Interface mutations in an antibody Fv against a STAS/SEC14 domain protein

The surface covered by the antibody Fv centred on one helix of the target, a STAS/SEC14 domain-containing protein from Alphaproteobacteria. This helix mixed aliphatic and charged side chains, and the footprint extended onto neighbouring loops and strands. Binding was never measured, and all structures and outcomes were computed predictions.

Target sequence: MPLSCSTFPASRLCIVSGENTVTRSDIDAYLTGTIASGAKGYAKLVDITGCTLALDADDLEAVADRLMQYGRGERAGPVAMVVGSALNLDRAVLLKQRSGDRPFRIFTSVGAARSWLASYQESYNPAAFATGLSTRWRSLRTG

Starting Fv: VH: EVQLQQSGPELVKPGASVKVSCKASGYTFTKFGIYWVKQNHGESLEWIAYIHPFLDLSFYNQKFQGKATVTLDKSSSTAFMHLNSLTSEDSAVYYCARFFVSDMFWGQGTLVTVSA VL: QAVVTQESALTTSPGETVTLTCRSSTGAITKFTDLNWVQEKPDHLFSGLIGVMFKRSPGVPARFSGSLTGDKAVLTITGAQTEDEAIYFCALWYSYYAVFGGGTKLTVL

Predicted structure:
């Protein structure tokens, strides 16, 4: 799968990885899948350091419109997106500008993205972090 | 109409610094990144650096790490490249460009000449 | 470390079809490779021709097209015109930087 999503319900987290080439239809399938699995409100760690976003200008506009619609209704969770190229950074900025009110930050380091996302989740659900019950979130902080 | 207007030519001595400007017009400055390119004596092209106004985030070709620093001023829609500790090997034409998918716009170039 | 290789010079005549190639030392170029074709006309006049997924830049004449042959990117000029005399660069993105080919000088006689 060019854009794979590992869903962790106990942690309310999706770890999303792009490989090789990610197209417009791959992104649509990913977004649809998060709704179908009840993970729309989960935090997303999106690592696209290993892929090319194969999106022309029309594709980018379509994805941006889809992200705006995705932001309607149930509140979408925060996104930490990690880019590995200048061209993918350009694409990511356009998508961030069209992502609505959801927290969405772009990083060039997986470590920084993990730390930010874990800190966001801690402020959102401090009781779970205080008890130390989520192994996945502790792993993100150390990794 | 998208335009990238660069500052004029520079003639400087070894060890000096220079600041090249690139004023963007015809589009929303914060939507797109600015790329910096070196053309050696009218021949090969080398990518130097990239900066994006929305995040004020920059990346450098490792070869130019420590040599070039890119910045911007959102209020004037202007990107800057600062070259330090100049040597004759830095004599070149320097370009700013906006690459986005299939849209590519280039500045007119800034000649930098380092002469003793 | 990547090397991008282009023909150094080609000659054609008005009305002819000419092809320029671009090869990467690091592997095959595909339609999804982040690749740009750029034209340099006299006095350092640079303009984009072909972008990602072989899409023509806005305003570029239809006689310019991008494609693949084997493991190489190809720029085709179908029905070359005298104003097409220029230097043509391909650029490939490898993570955070581009590598430019040496450029192909096209002469139209």
């Amino acid at each position: 799968m060019p854009l794979s999503c590992s869903t962790f319900p106990a942690s309310r987290l999706c770890i999303v990885s792009g490989e090789n080439t990610v197209t417009r239809s791959d992104i649509d399938a990913y977004l649809t899948g998060t709704i179908a699995s009840g993970a729309k409100g989960y935090a997303k760690l999106v690592d696209i350091t290993g892929c090319t976003l194969a999106l022309d200008a029309d594709d980018l506009e379509a994805v941006a419109d889809r992200l705006m619609q995705y932001g309607r209704g149930e509140r979408a969770g925060p996104v930490a997106m990690v880019v590995g190229s200048a061209l993918n950074l350009d694409r990511a900025v356009l998508l961030k500008q069209r992502s609505g009110d959801r927290p969405f930050r772009i990083f060039t380091s997986v470590g920084a993205a993990r730390s930010w996302l874990a800190s966001y989740q801690e402020s959102y659900n401090p009781a779970a972090f205080a008890t130390g019950l989520s192994t996945r979130w502790r792993s993100l902080r150390t990794g | 109409e998208v335009q990238l207007q660069q500052s004029g030519p520079e003639l400087v001595k070894p060890g000096a610094s220079v600041k090249v400007s690139c004023k963007a017009s015809g589009y929303t400055f914060t939507k797109f990144g600015i790329y910096w390119v070196k053309q050696n004596h009218g021949e090969s092209l080398e990518w130097i650096a990239y900066i994006h106004p929305f995040l004020d985030l920059s990346f450098y070709n490792q070869k130019f790490q420590g040599k070039a620093t890119v910045t911007l001023d959102k209020s004037s829609s202007t990107a800057f490249m600062h070259l330090n500790s100049l040597t004759s090997e830095d004599s070149a034409v320097y370009y700013c460009a906006r690459f986005f998918v299939s849209d590519m716009f280039w500045g007119q170039g800034t000649l930098v000449t380092v002469s003793a | 470390q990547a090397v991008v290789t282009q023909e150094s010079a080609l000659t054609t005549s008005p009305g002819e079809t000419v092809t320029l190639t671009c090869r990467s030392s690091t592997g095959a170029i595909t339609k999804f490779t982040d690749l740009n074709w750029v034209q340099e006309k006299p006095d350092h006049l640079f303009s984009g021709l072909i972008g990602v997924m072989f899409k023509r830049s806005p305003g570029v004449p239809a006689r310019f097209s991008g494609s693949l042959t084997g493991d190489k990117a190809v720029l085709t000029i179908t029905g070359a015109q005298t104003e097409d005399e220029a230097i043509y660069f391909c650029a490939l993105w490898y993570s955070y930087y581009a590598v430019f080919g040496g450029g192909t000088k096209l002469t139209v006689l």

Antibody residues carry the prefix H: (heavy chain) or L: (light chain), and unprefixed residues belong to the target. Numbering is sequential along each chain. Each step was made from, and compared with, the best design so far.

(1) H:p.His52Asp replaced a CDR-H2 histidine that lay against Asp90 and Val93 on the central helix. The mutation was predicted to be very harmful and was discarded. No reliable binding pose emerged, possibly because the new carboxylate was repelled by Asp90.

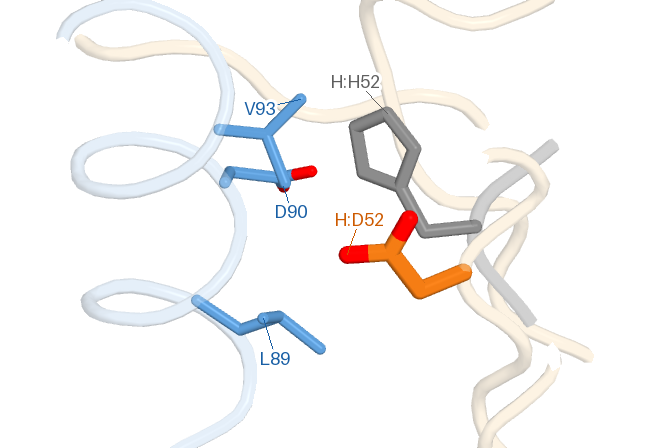
H:p.His52Asp overlaid on the earlier pose near Leu89, Asp90 and Val93, with the old side chain gray, the new one orange and target residues blue. The close-ups each come from a single predicted structure, whose polar contacts are dashed; the text counts only contacts that most of the models share.

(2) H:p.His52Tyr put a larger, neutral ring at the same site beside Asp90 and Val93. This variant was far inferior by the score, and histidine stayed. The complex again could not be placed with confidence, suggesting that size mattered here as well as charge.

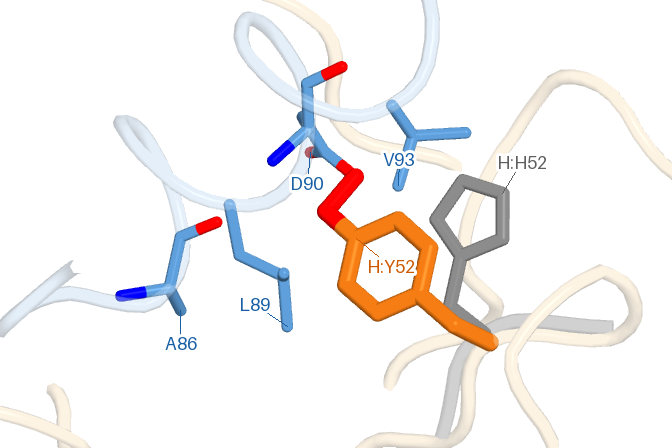
H:p.His52Tyr with Ala86, Leu89, Asp90 and Val93.

(3) L:p.Phe32Tyr added a hydroxyl to a CDR-L1 ring touching the loop residues Thr21 and Ala54. Superior by the score, it became the best design so far. Tyrosine kept both partners, while H:Leu57 lost Leu89. The contacts did not explain the gain, although a hydroxyl may suit a partly exposed site.

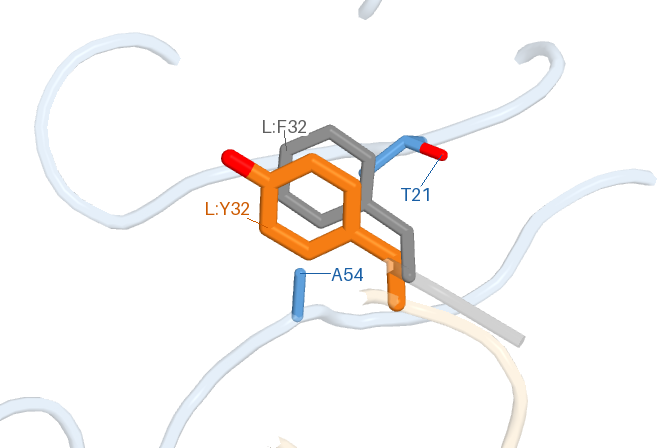
L:p.Phe32Tyr with Thr21 and Ala54.

(4) H:p.Phe54Leu/L:p.Asp34Gly altered a CDR-H2 ring resting on Val93 and Lys96, and a CDR-L1 aspartate that touched Leu87 and formed a salt bridge with Arg91. The pair was predicted to be harmful and was dropped. Leucine reached only Val93, glycine lost the bridge and scarcely met Leu87, and a hydrogen bond from H:His52 to Asp90 disappeared. Either smaller side chain could have been responsible.

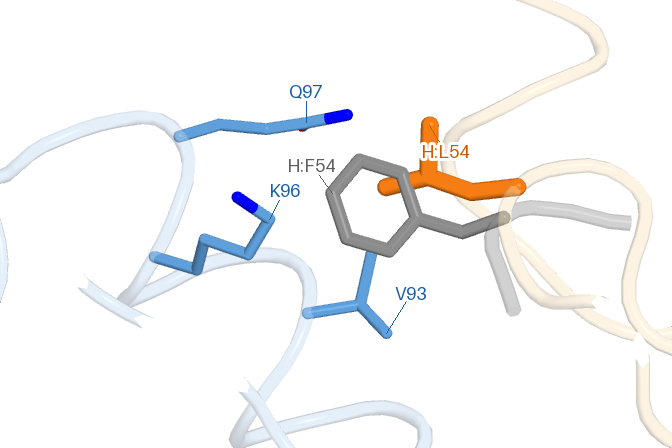
H:p.Phe54Leu with Val93, Lys96 and Gln97.

(5) L:p.Tyr96Phe removed the hydroxyl from a CDR-L3 residue that hydrogen-bonded to the Val83 backbone and covered Gly84, Ser85 and Ala86. The change was predicted to be harmless but was not adopted. Phenylalanine lay against all four residues plus Leu89 and Thr108, so broader packing may have offset the lost bond.

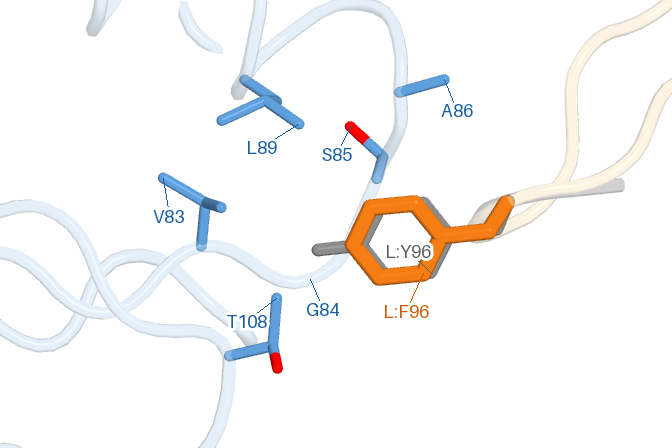
L:p.Tyr96Phe with Val83 to Ala86, Leu89 and Thr108.

(6) H:p.Phe100Val/L:p.Ser95Leu changed both CDR3 loops. The phenylalanine had contacted Leu60, Asp90, Arg91 and Leu94, and the serine had hydrogen-bonded to the backbone at Gly84 and Ala86. By the score the variant was far inferior, and it was set aside. With no dependable pose, the loss could not be traced to either mutation.

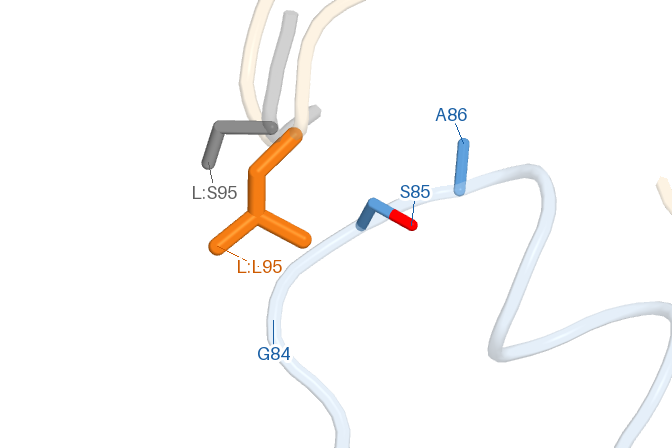
L:p.Ser95Leu overlaid on the earlier pose near Gly84, Ser85 and Ala86.

(7) L:p.Ser95Met changed only the serine bonded to Gly84 and Ala86. The outcome was about level, so serine remained. Methionine traded those bonds for contact with Gly50 and Cys51. Elsewhere, H:Tyr35 and H:Leu57 gained packing, while H:His52 lost its bond to Asp90 and L:Met53 left Ala54 and Leu55. These shifts appeared to cancel.

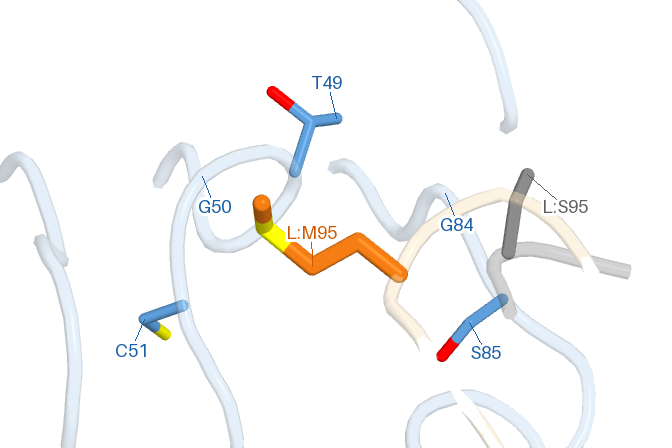
L:p.Ser95Met with Thr49 to Cys51, Gly84 and Ser85.

(8) H:p.Phe99Trp/L:p.Val52Tyr enlarged two residues with marginal contacts, the first to Asp90 and the second to Leu55 and Arg91. Predicted to be harmful, the pair was not retained. Tryptophan still only grazed Asp90. Tyrosine settled on Ala54, Leu55 and Asp56, but L:Met53 lost the first two and H:His52 lost its Asp90 bond. The added bulk may have displaced useful contacts, despite new packing by H:Leu57 and H:Phe59.

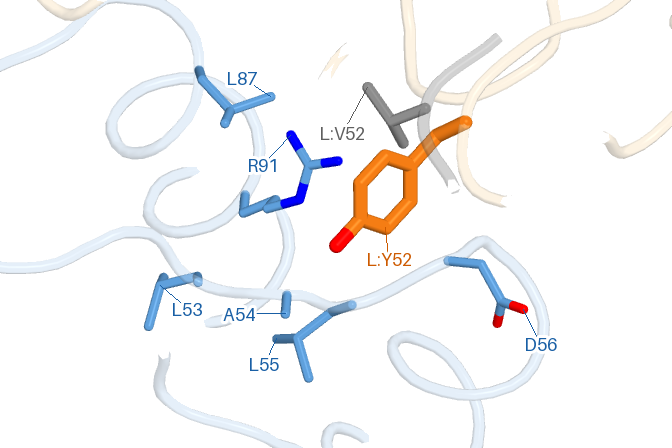
L:p.Val52Tyr with Leu53 to Asp56, Leu87 and Arg91.

(9) L:p.Tyr32Val/L:p.Asp34His replaced the ring on Thr21 and Ala54 and the acid paired with Arg91. Together they were predicted to be harmless, and neither was carried forward. Valine touched Thr52 and Ala54, while histidine kept Leu87 without the salt bridge. H:Tyr35 also lost its bond to Asp90, and L:Trp93 its packing on Leu87. The contacts did not explain this tolerance, but the bridge seemed dispensable here.

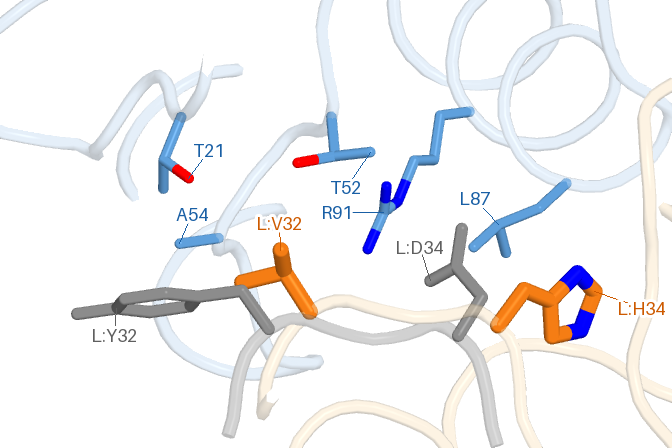
L:p.Tyr32Val/L:p.Asp34His with Thr21, Thr52, Ala54, Leu87 and Arg91.

(10) H:p.Tyr50Lys/H:p.Val101Arg introduced two positive charges. The CDR-H2 tyrosine had touched Ala86 and Leu89 and hydrogen-bonded to Asp90, and the CDR-H3 valine had lain against Asp56 and Ala57. The combination was predicted to be severely harmful and was rejected. No trustworthy pose was obtained. Despite the nearby acids, one or both long, charged side chains may have been difficult to bury.

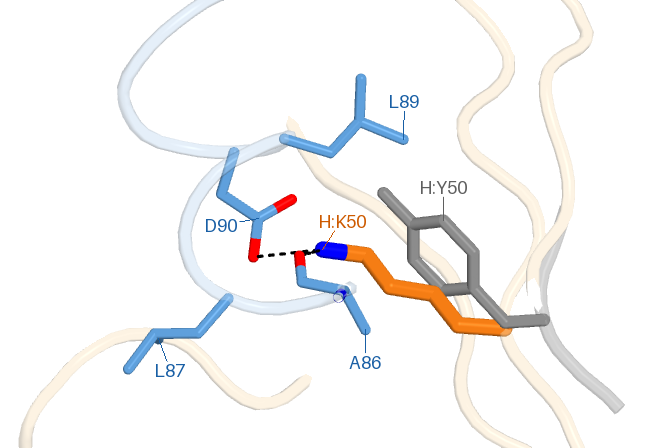
H:p.Tyr50Lys with Ala86, Leu87, Leu89 and Asp90.

(11) H:p.Lys31Tyr/L:p.Asp34Glu replaced a CDR-H1 lysine that brushed Val93 and Gln97, and lengthened the acid contacting Leu87 and Arg91. The result was superior by the score, and both mutations were kept. Tyrosine rested on Gln97, while glutamate preserved the earlier contacts, including the salt bridge, and reached Thr52. Either addition could have helped, as this step did not separate them.

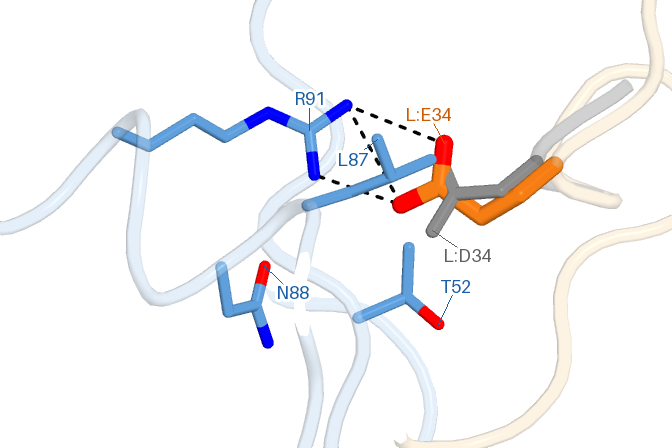
L:p.Asp34Glu with Thr52, Leu87, Asn88 and Arg91.

(12) H:p.Phe100Ser/H:p.Ser102Lys exchanged the CDR-H3 ring lying among Leu60, Asp90, Arg91 and Leu94, along with a serine that had no consistent target contact. The pair was predicted to be helpful and entered the best design so far. H:Ser100 only skimmed Leu87 and Asp90, and H:Lys102 met Ala57. Between them, H:Val101 gained Leu60 and a backbone hydrogen bond to Asp90. H:Phe54 reached Ile106, although H:Tyr50 lost Leu89 and its Asp90 bond, and H:His52 lost Val93. The loop may have reseated more favourably, with lysine complementing the acidic region around Asp56.

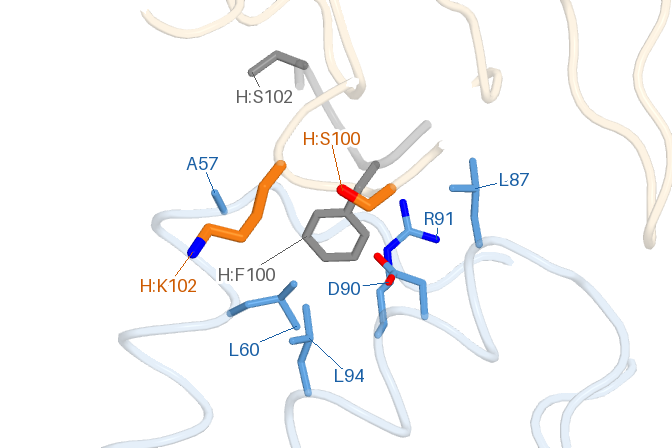
H:p.Phe100Ser/H:p.Ser102Lys with Ala57, Leu60, Leu87, Asp90, Arg91 and Leu94.

(13) H:p.Ser100Arg placed a long cation where serine had lightly touched Leu87 and Asp90. It proved far inferior by the score, and serine was retained. Arginine found no stable partner, the bond from H:Val101 to Asp90 vanished, and H:Leu57 and L:Met53 lost some packing. Asp90 bonded instead to H:Gly33, H:Tyr50 and H:His52. Arginine, perhaps crowded or repelled by Arg91, probably disturbed the new loop arrangement.

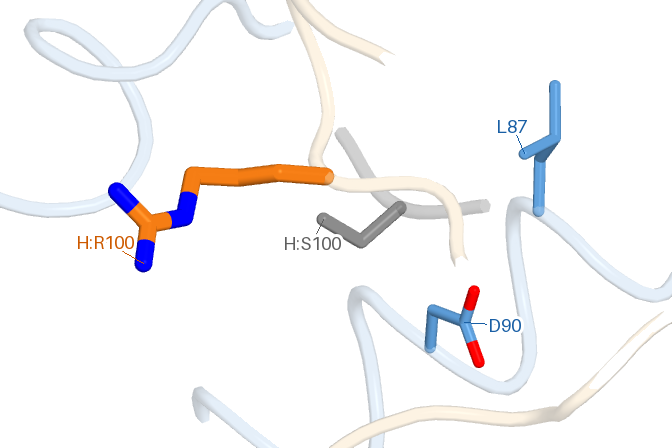
H:p.Ser100Arg with Leu87 and Asp90.

(14) L:p.Ser95Asp substituted an acid for the serine bonded to Gly84 and Ala86. The predicted effect was neutral, and the mutation was not kept. The Gly84 bond was lost, but the backbone-to-backbone bond with Ala86 survived, suggesting that the serine side chain contributed little.

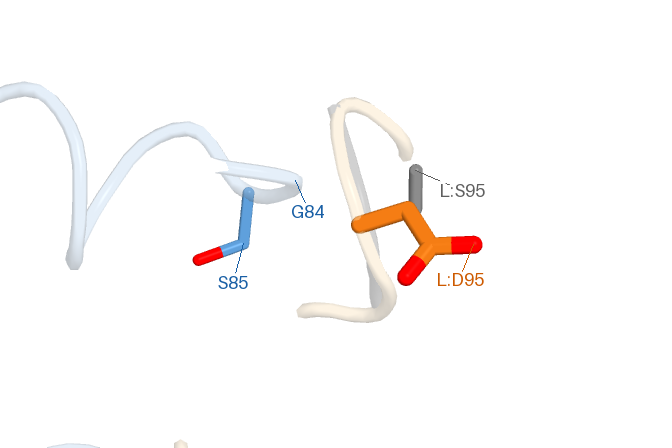
L:p.Ser95Asp with Gly84 and Ser85.

(15) L:p.Met53Gly/L:p.Trp93Tyr changed a CDR-L2 methionine spanning Ala54, Leu55 and Asp56, and a CDR-L3 tryptophan against Leu87. The variant was inferior by the score and went no further. Glycine made only faint contact with Asp56, as did tyrosine with Leu87. Reduced packing at one or both sites was the likely cause.

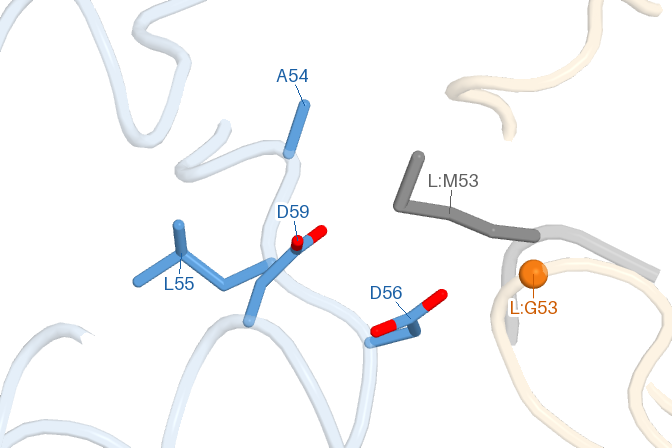
L:p.Met53Gly with Ala54, Leu55, Asp56 and Asp59.

(16) L:p.Glu34Asp restored the shorter acid where glutamate touched Thr52 and Leu87 and paired with Arg91. The reversion was predicted to be harmless, and glutamate stayed. Aspartate kept Leu87 and the bridge but not Thr52. H:Tyr35, H:Ser100 and L:Val52 gained contacts, whereas H:Lys102 lost Ala57 and L:Lys55 lost its salt bridge to Asp56. Acid length seemed unimportant, hinting that H:Tyr31 drove the gain in step 11, although the background had since changed.

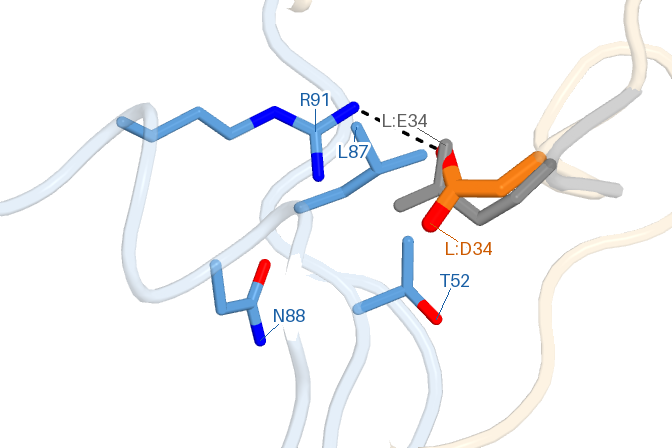
L:p.Glu34Asp with Thr52, Leu87, Asn88 and Arg91.

The overall best design came from step 12 and carried H:p.Lys31Tyr/H:p.Phe100Ser/H:p.Ser102Lys/L:p.Phe32Tyr/L:p.Asp34Glu. It was far superior to the start by the score, and its interface was predicted with confidence.

Final Fv: VH: EVQLQQSGPELVKPGASVKVSCKASGYTFTYFGIYWVKQNHGESLEWIAYIHPFLDLSFYNQKFQGKATVTLDKSSSTAFMHLNSLTSEDSAVYYCARFSVKDMFWGQGTLVTVSA VL: QAVVTQESALTTSPGETVTLTCRSSTGAITKYTELNWVQEKPDHLFSGLIGVMFKRSPGVPARFSGSLTGDKAVLTITGAQTEDEAIYFCALWYSYYAVFGGGTKLTVL

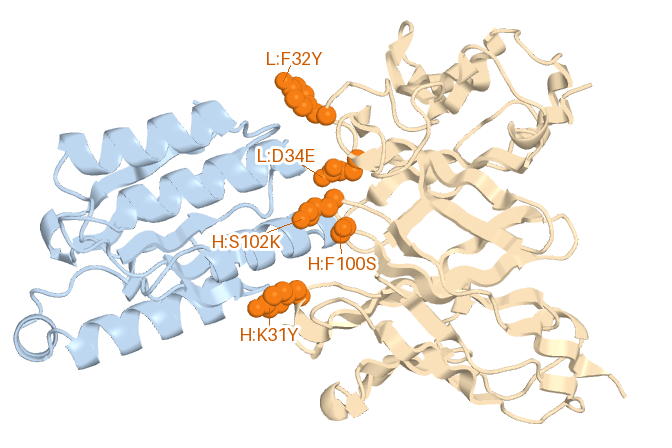
The final complex, with the target pale blue, the binder pale orange and side chains that differ from the start as orange spheres.

Along the central helix, the predictions favoured H:His52 near Leu89 and Asp90 and, on the evidence of paired mutations, aromatic H:Tyr31 and H:Phe54 around Val93, Lys96 and Gln97. In CDR-H3 they favoured small H:Ser100 together with H:Lys102, with H:Val101 packed against Leu60 and its backbone bonded to Asp90. The preferred light chain covered the Ala54 loop with L:Tyr32 and L:Met53, and Leu87 with L:Trp93. Either acid at L:34 suited Arg91, while L:95 tolerated methionine or aspartate and L:96 did not need its hydroxyl. The clearest changes to avoid were aspartate or tyrosine at H:52 and arginine at H:100. Also disfavoured, though tested only in pairs, were positive charges at H:50 and H:101, valine at H:100 with leucine at L:95, extra bulk at H:99 and L:52, and smaller side chains at H:54 and L:34 or at L:53 and L:93.